Nanobody variants against a Vibrio beta-barrel domain protein

The target is the cyanophage outer membrane protein-like beta-barrel domain-containing protein from Vibrio.

Target sequence: MIKTISLASVLLFSSVAMAGLSGPYATVSSNSTMTGGSYASKDAALQVGRNMIMDVNGMSSIELSRNVRWDTNDQVDITSFELLNSQVALQEIVTSEGAIAYQPVISVSYEYRARDRD

Starting nanobody, numbered sequentially like the target: DVQLVESGGGLVQPGGSLRLSCAASGFTLRNYLMGWFRQAPGKEREFIGSIIPRSDTTFYAVSEKGRFTISRDNSKNTLYLQMNSLRPEDTAVYYCAAAEGMFHPGEYDYWGQGTLVTVSS

The predicted pose of the binder on its target:
């Protein structure tokens, strides 16, 4: 069974602004989520999740832009990416063998600036 | 042009060890989410584990239970899978794969051709 990096999801923001247009650029907010494997113990899952959060928090704007995806035809300013929030939660699953496993789910919210083409 | 080439597979006795390599060209491996997968005859492709961009943080499928270790050598642009205490059930074609970022939706974007590991008494 192949595990893939997933999907944007909705998160709480300390600022919920789509505003802040300055000349031709607008501020865009978005979310992303990934799963960091599966573990038999909660402690192992949390340790991996903590390490992943620390890695994300250490990203520069350019690094963050490479690690999240934006789906737009607009011009994106890769130097404008800013992490707004990051968190890890555990997801409990039952494997096909019937065992309980724990998955760290890392969620980030971020913003960037983009402008309409031409 | 992006390429991933696995090597180091072969025949090994049960209880033995093997180190697989995945040489990347056309991109800087450190900037990608890198993963190892395997596919045994007649079975679905199975996730083994990944190493995240920029760091040594790894994560694994629970089925491997500490027998396998993923590492990366940035100076050689190469990913490794160290496999210990091998069992006949580990017989499979092993693949490395790369995803452009940690939070990209969907599957890994690039795949190698695979290297065969046979564990036989």

All structures and effects here come from computed predictions of the interface, not from measurements.

1. Problem: Does leucine in place of Thr57, in CDR2, hurt the nanobody's binding? Solution: Yes, predicted binding falls sharply. Thr57 rests against target Asn51 and hydrogen-bonds to target Asp55, whereas the variant cannot be placed reliably. Leucine has no hydroxyl to offer Asp55, which may explain the loss.

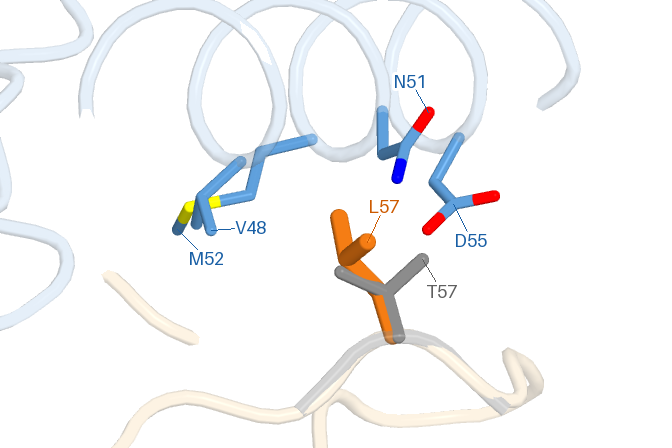
Leucine in place of Thr57, overlaid on the earlier pose near target Asn51 and Asp55, with the old side chain gray, the new one orange and target residues blue. Dashes in these pictures mark polar contacts in a single prediction; the description keeps to bonds found in a majority of the models.

2. Problem: Is the binder improved by alanine in place of Pro53, in CDR2? Solution: It appears not; modelled binding worsens. Pro53 only grazes target Asn67, yet with alanine the binding position becomes uncertain. Proline's rigid ring may help shape the loop.

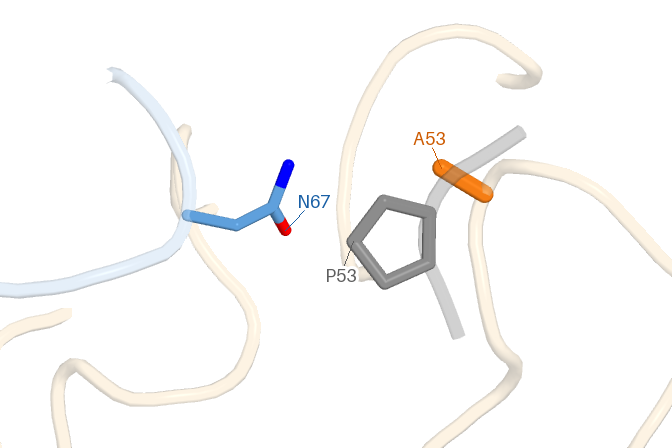
Alanine in place of Pro53, beside target Asn67.

3. Problem: Is aspartate in place of Asn31, in CDR1, expected to enhance or reduce affinity? Solution: It is expected to enhance it. Asn31 scarcely reaches target Arg66, while aspartate gains a backbone hydrogen bond there, and its negative charge may suit the arginine. This variant becomes the best design so far.

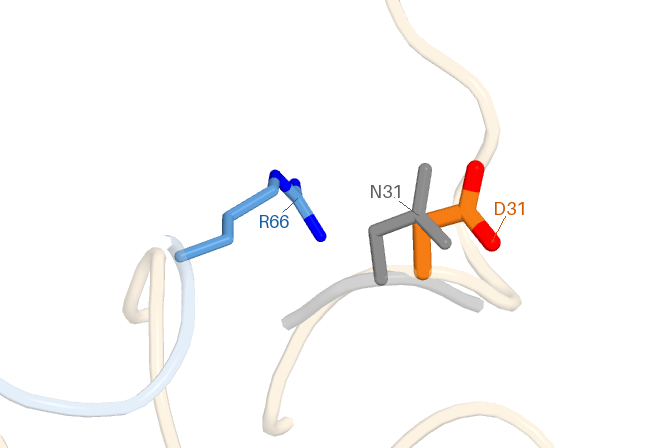
Aspartate in place of Asn31, beside target Arg66.

4. Problem: Do asparagine in place of Asp31 and aspartate in place of His104, in CDR3, hurt binding? Solution: Yes, predicted binding weakens. Binder position 31 loses its bond to target Arg66. His104 only brushes the target, while Asp104 hydrogen-bonds with target Ser32, Thr33 and Arg69. These new bonds apparently fail to offset undoing the previous gain.

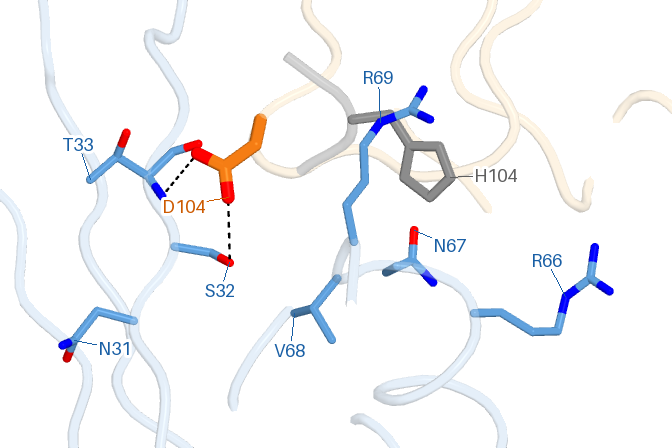
Aspartate in place of His104, near target Ser32, Thr33 and Arg69.

5. Problem: Is the binder improved by valine in place of Phe103, in CDR3? Solution: It appears not; computed binding is far worse. Phe103 nestles among target Ser32, Thr33, Met34, Val56, Asn67, Val68, Ile106 and Val108. The variant has no dependable pose, probably because valine is too small to fill this largely hydrophobic pocket.

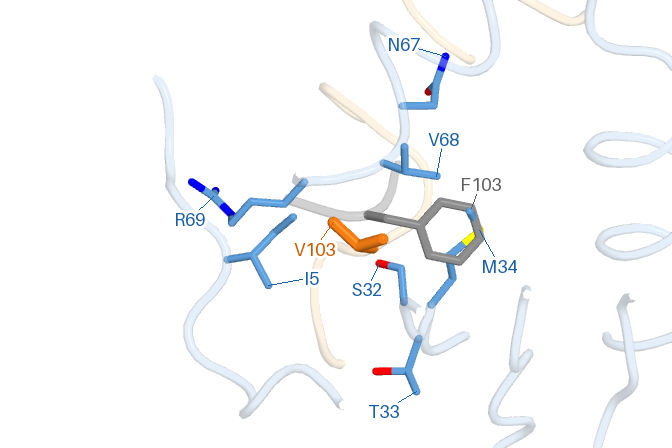
Valine in place of Phe103, near target Met34, Asn67 and Val68.

6. Problem: Should asparagine in place of Arg54, in CDR2, with arginine in place of Glu100, in CDR3, raise or lower affinity? Solution: The pair is expected to raise it. Binder position 54 gives up a salt bridge to target Glu63, and position 100 barely meets target Arg66 before or after. Binder Met102 gains packing against target Met52 and Asn67, which may help, but neither mutation can be credited alone. Both are carried forward.

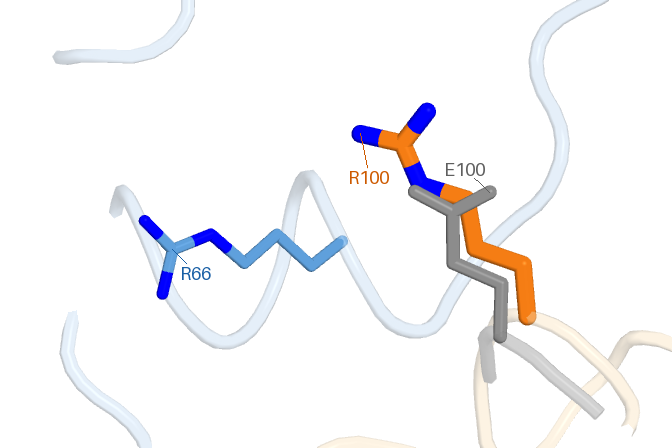
Arginine in place of Glu100, beside target Arg66.

7. Problem: Does leucine in place of Phe59, in CDR2, hurt binding? Solution: No, it is predicted to help. Phenylalanine lies against target Met34, Gly36, Gly37 and Met52; leucine keeps only Gly36 and Met52. However, binder Leu33 and Ile52 now reach target Met34, and binder Val62 gains a backbone hydrogen bond to target Ser38. The smaller side chain may let its neighbours settle closer. Leu59 joins the best design so far.

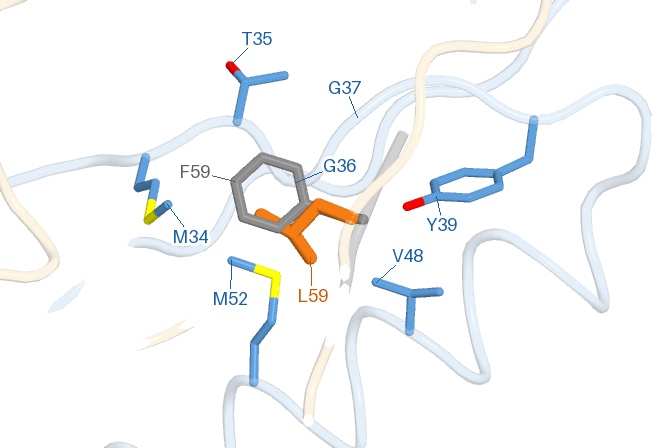
Leucine in place of Phe59, near target Met34, Gly36 and Met52.

8. Problem: Is the binder improved by alanine in place of Ile52 and phenylalanine in place of Leu59, both in CDR2? Solution: It appears not; predicted binding drops steeply. Ile52 presses on target Met34 and Asp55, while alanine only skims Asp55. Phe59 sits against target Val48 and Met52, and binder Val62 loses a bond to target Ser38. Lost packing at binder position 52 plausibly compounds the cost of restoring the ring.

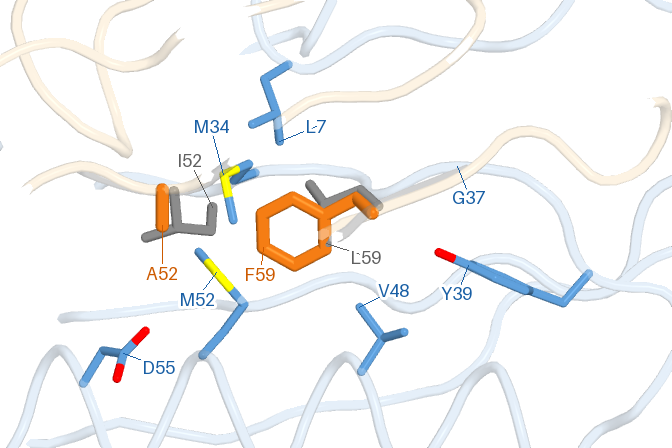
Alanine in place of Ile52 and phenylalanine in place of Leu59, near target Met34, Val48, Met52 and Asp55.

9. Problem: Is asparagine in place of Asp31, on its own, expected to enhance or reduce affinity? Solution: It is expected to reduce it. Neither residue holds a steady target contact in this background, so direct contacts do not explain the result. Elsewhere, binder Val62 and Arg100 lose backbone hydrogen bonds to target Ser38 and Arg69, respectively.

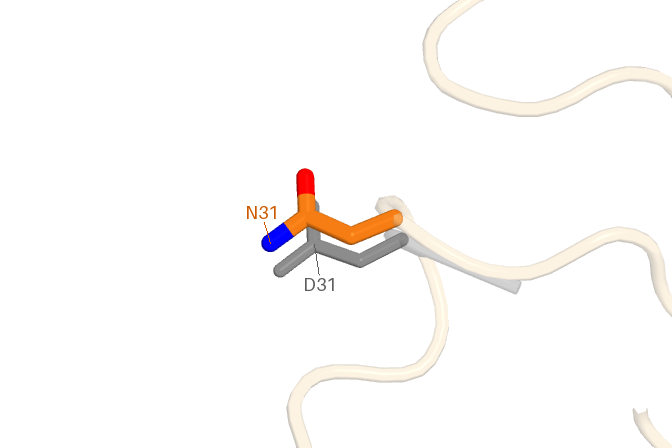
Asparagine in place of Asp31, with no target residue close enough to draw.

10. Problem: Do phenylalanine in place of Leu59 and methionine in place of Gly101, in CDR3, hurt binding? Solution: Yes, modelled binding suffers greatly. Glycine hardly touches the target, whereas methionine lies against target Asn67, Val68 and Arg69. Phe59 reaches target Met34, but binder Ile52 loses that contact, and binder Val62 loses part of its hold. The added bulk may shift the binder, though each mutation's share is unclear.

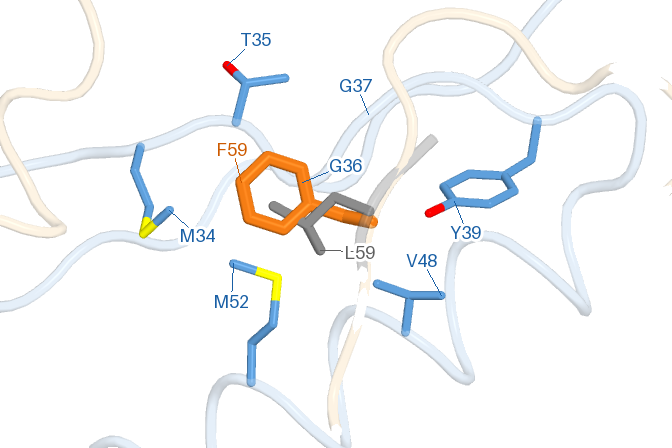
Phenylalanine in place of Leu59, near target Met34, Gly36 and Met52.

11. Problem: Is the binder improved by histidine in place of Met102 and tyrosine in place of Phe103, both in CDR3? Solution: It appears not; predicted binding is much weaker. Met102 contacts target Met34, Met52, Val56 and Asn67, and both original residues pair with the backbone of Asn67. No reliable pose emerges for the variant. Burying polar groups in this greasy patch is probably costly, but either mutation could be responsible.

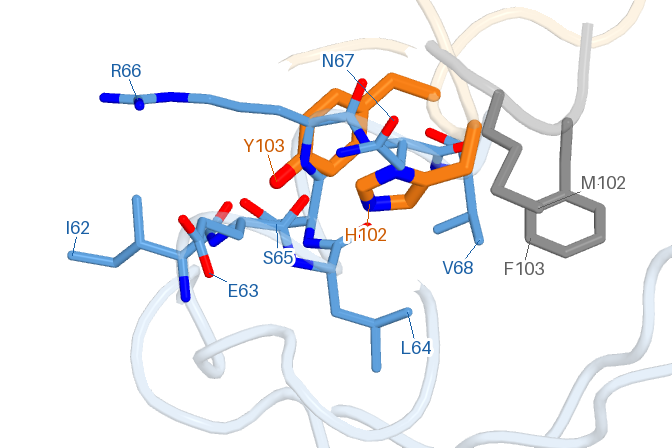
Histidine in place of Met102 and tyrosine in place of Phe103, overlaid on the earlier pose near target Arg66, Asn67 and Val68.

12. Problem: Should arginine in place of Ile52, with tryptophan in place of Phe103, raise or lower affinity? Solution: The pair is expected to lower it greatly. Both original residues lean on target Met34, and the variant's placement is uncertain. A charge beside that methionine, an oversized ring in the pocket, or both may be to blame.

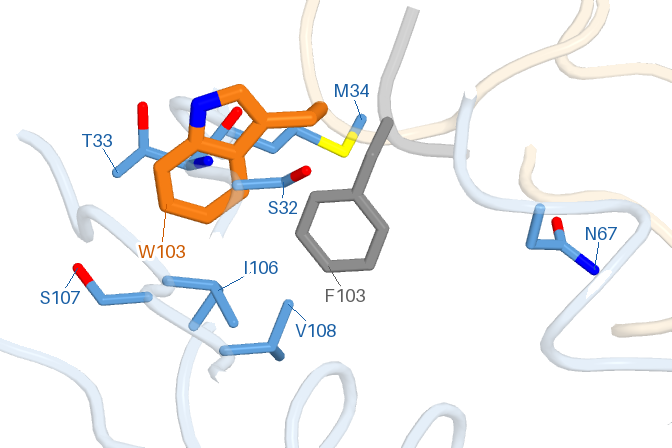
Tryptophan in place of Phe103, overlaid on the earlier pose near target Met34, Ile106 and Val108.

13. Problem: Does isoleucine in place of Gly101 hurt binding? Solution: Yes, the predicted loss is large. Isoleucine adds packing on target Asn67, Val68 and Arg69 that glycine lacks. Yet binder Val62 and Arg100 lose hydrogen bonds to target Ser38 and Arg69. Glycine's small size or backbone freedom may be what lets the loop seat well.

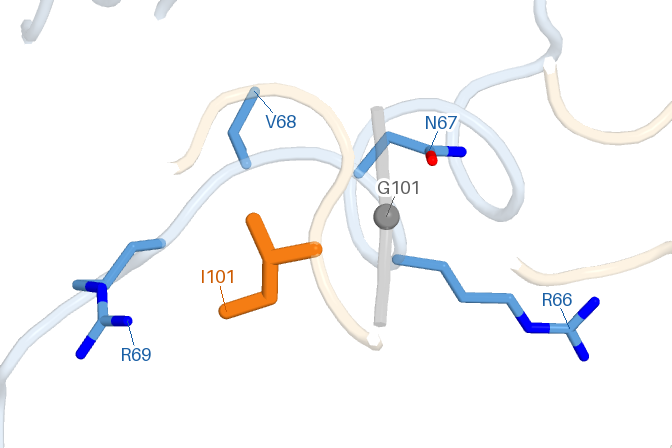
Isoleucine in place of Gly101, near target Asn67, Val68 and Arg69.

14. Problem: Is the binder improved by leucine in place of Ile52? Solution: It appears not; computed binding is essentially unchanged. Leucine keeps the contact with target Met34 and drops the one with target Asp55, suggesting that a similar hydrophobic side chain suffices. The best design so far retains Ile52.

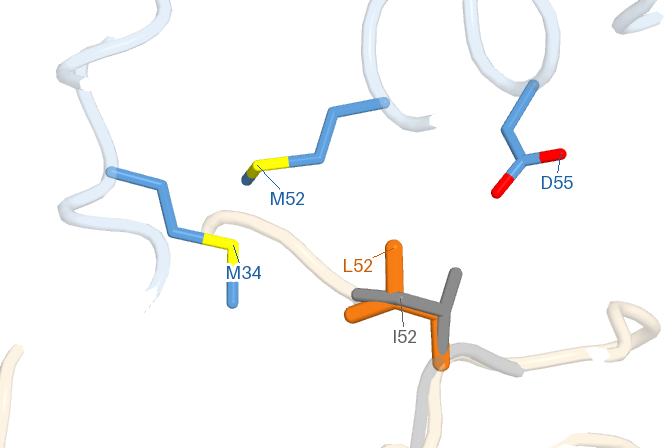
Leucine in place of Ile52, near target Met34, Met52 and Asp55.

15. Problem: Is glutamine in place of Phe103 expected to enhance or reduce affinity? Solution: It is expected to reduce it severely. Phenylalanine fills the pocket by target Val56, Ile106 and Val108, while glutamine yields no convincing pose. A flexible, polar amide is probably a poor match for those nonpolar walls.

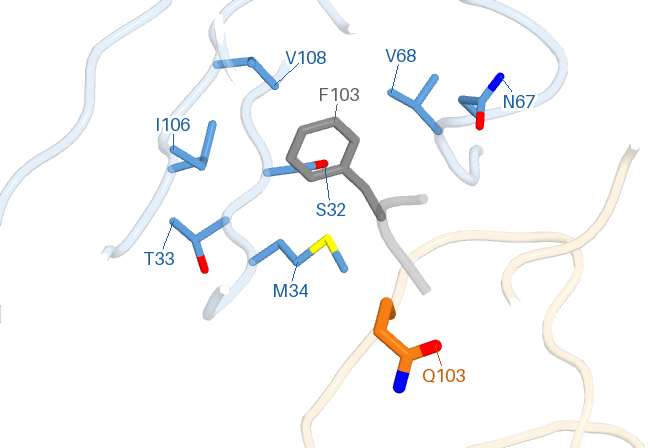
Glutamine in place of Phe103, overlaid on the earlier pose near target Met34, Ile106 and Val108.

16. Problem: Does tryptophan in place of Met102 hurt binding? Solution: Yes, predicted binding is far poorer. Tryptophan keeps methionine's packing partners and adds target Asp55, Met59 and Ile106. However, binder Ile52 loses its packing, and binder Val62 loses a bond to target Ser38. The large ring may wedge neighbouring parts of the interface apart.

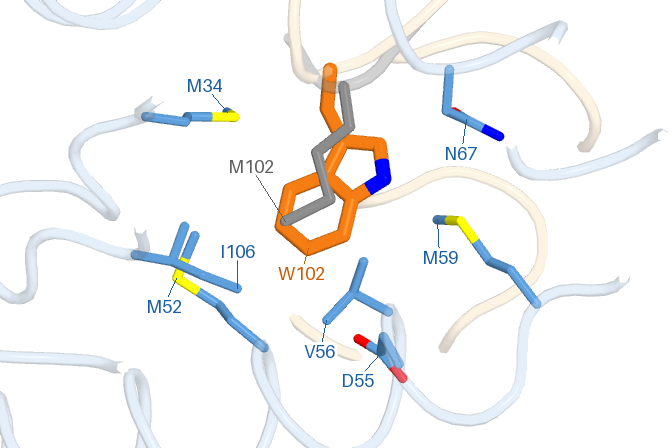
Tryptophan in place of Met102, near target Met34, Met52, Asp55 and Met59.

The best design overall is variant 7, with far better predicted binding than the start and a confidently modelled interface. It carries aspartate in place of Asn31, asparagine in place of Arg54, leucine in place of Phe59 and arginine in place of Glu100.

Final sequence: DVQLVESGGGLVQPGGSLRLSCAASGFTLRDYLMGWFRQAPGKEREFIGSIIPNSDTTLYAVSEKGRFTISRDNSKNTLYLQMNSLRPEDTAVYYCAAARGMFHPGEYDYWGQGTLVTVSS

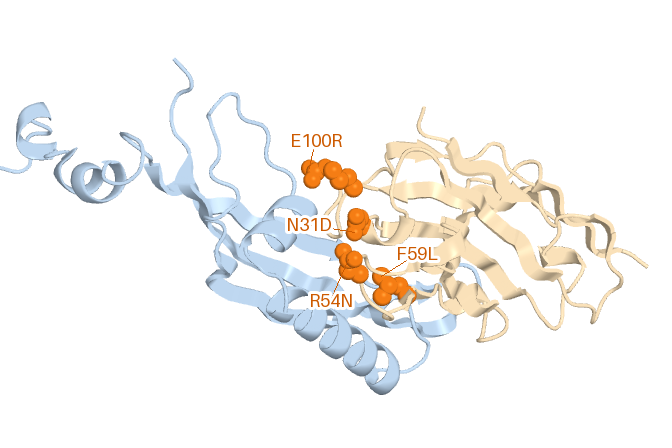
The final complex, with the target pale blue, the binder pale orange and side chains that differ from the start as orange spheres.

The predictions favor a binder anchored by Met102 and Phe103, which fill the hydrophobic patch around target Met34 and Val56 and pair with the backbone of target Asn67. Beside them, they favor glycine at binder position 101. In CDR2, they prefer isoleucine or leucine at 52, proline at 53, leucine at 59, and a threonine at 57 that hydrogen-bonds to target Asp55. Framework residues Tyr60 and Val62 add backbone bonds to target Ser38. An acidic residue at binder position 31 and the Asn54 and Arg100 pair are also favored, for less clear reasons.

The predictions argue against small or polar replacements for Phe103 and against extra bulk at binder positions 59, 101 and 102, where new local contacts tend to come with losses elsewhere in the interface.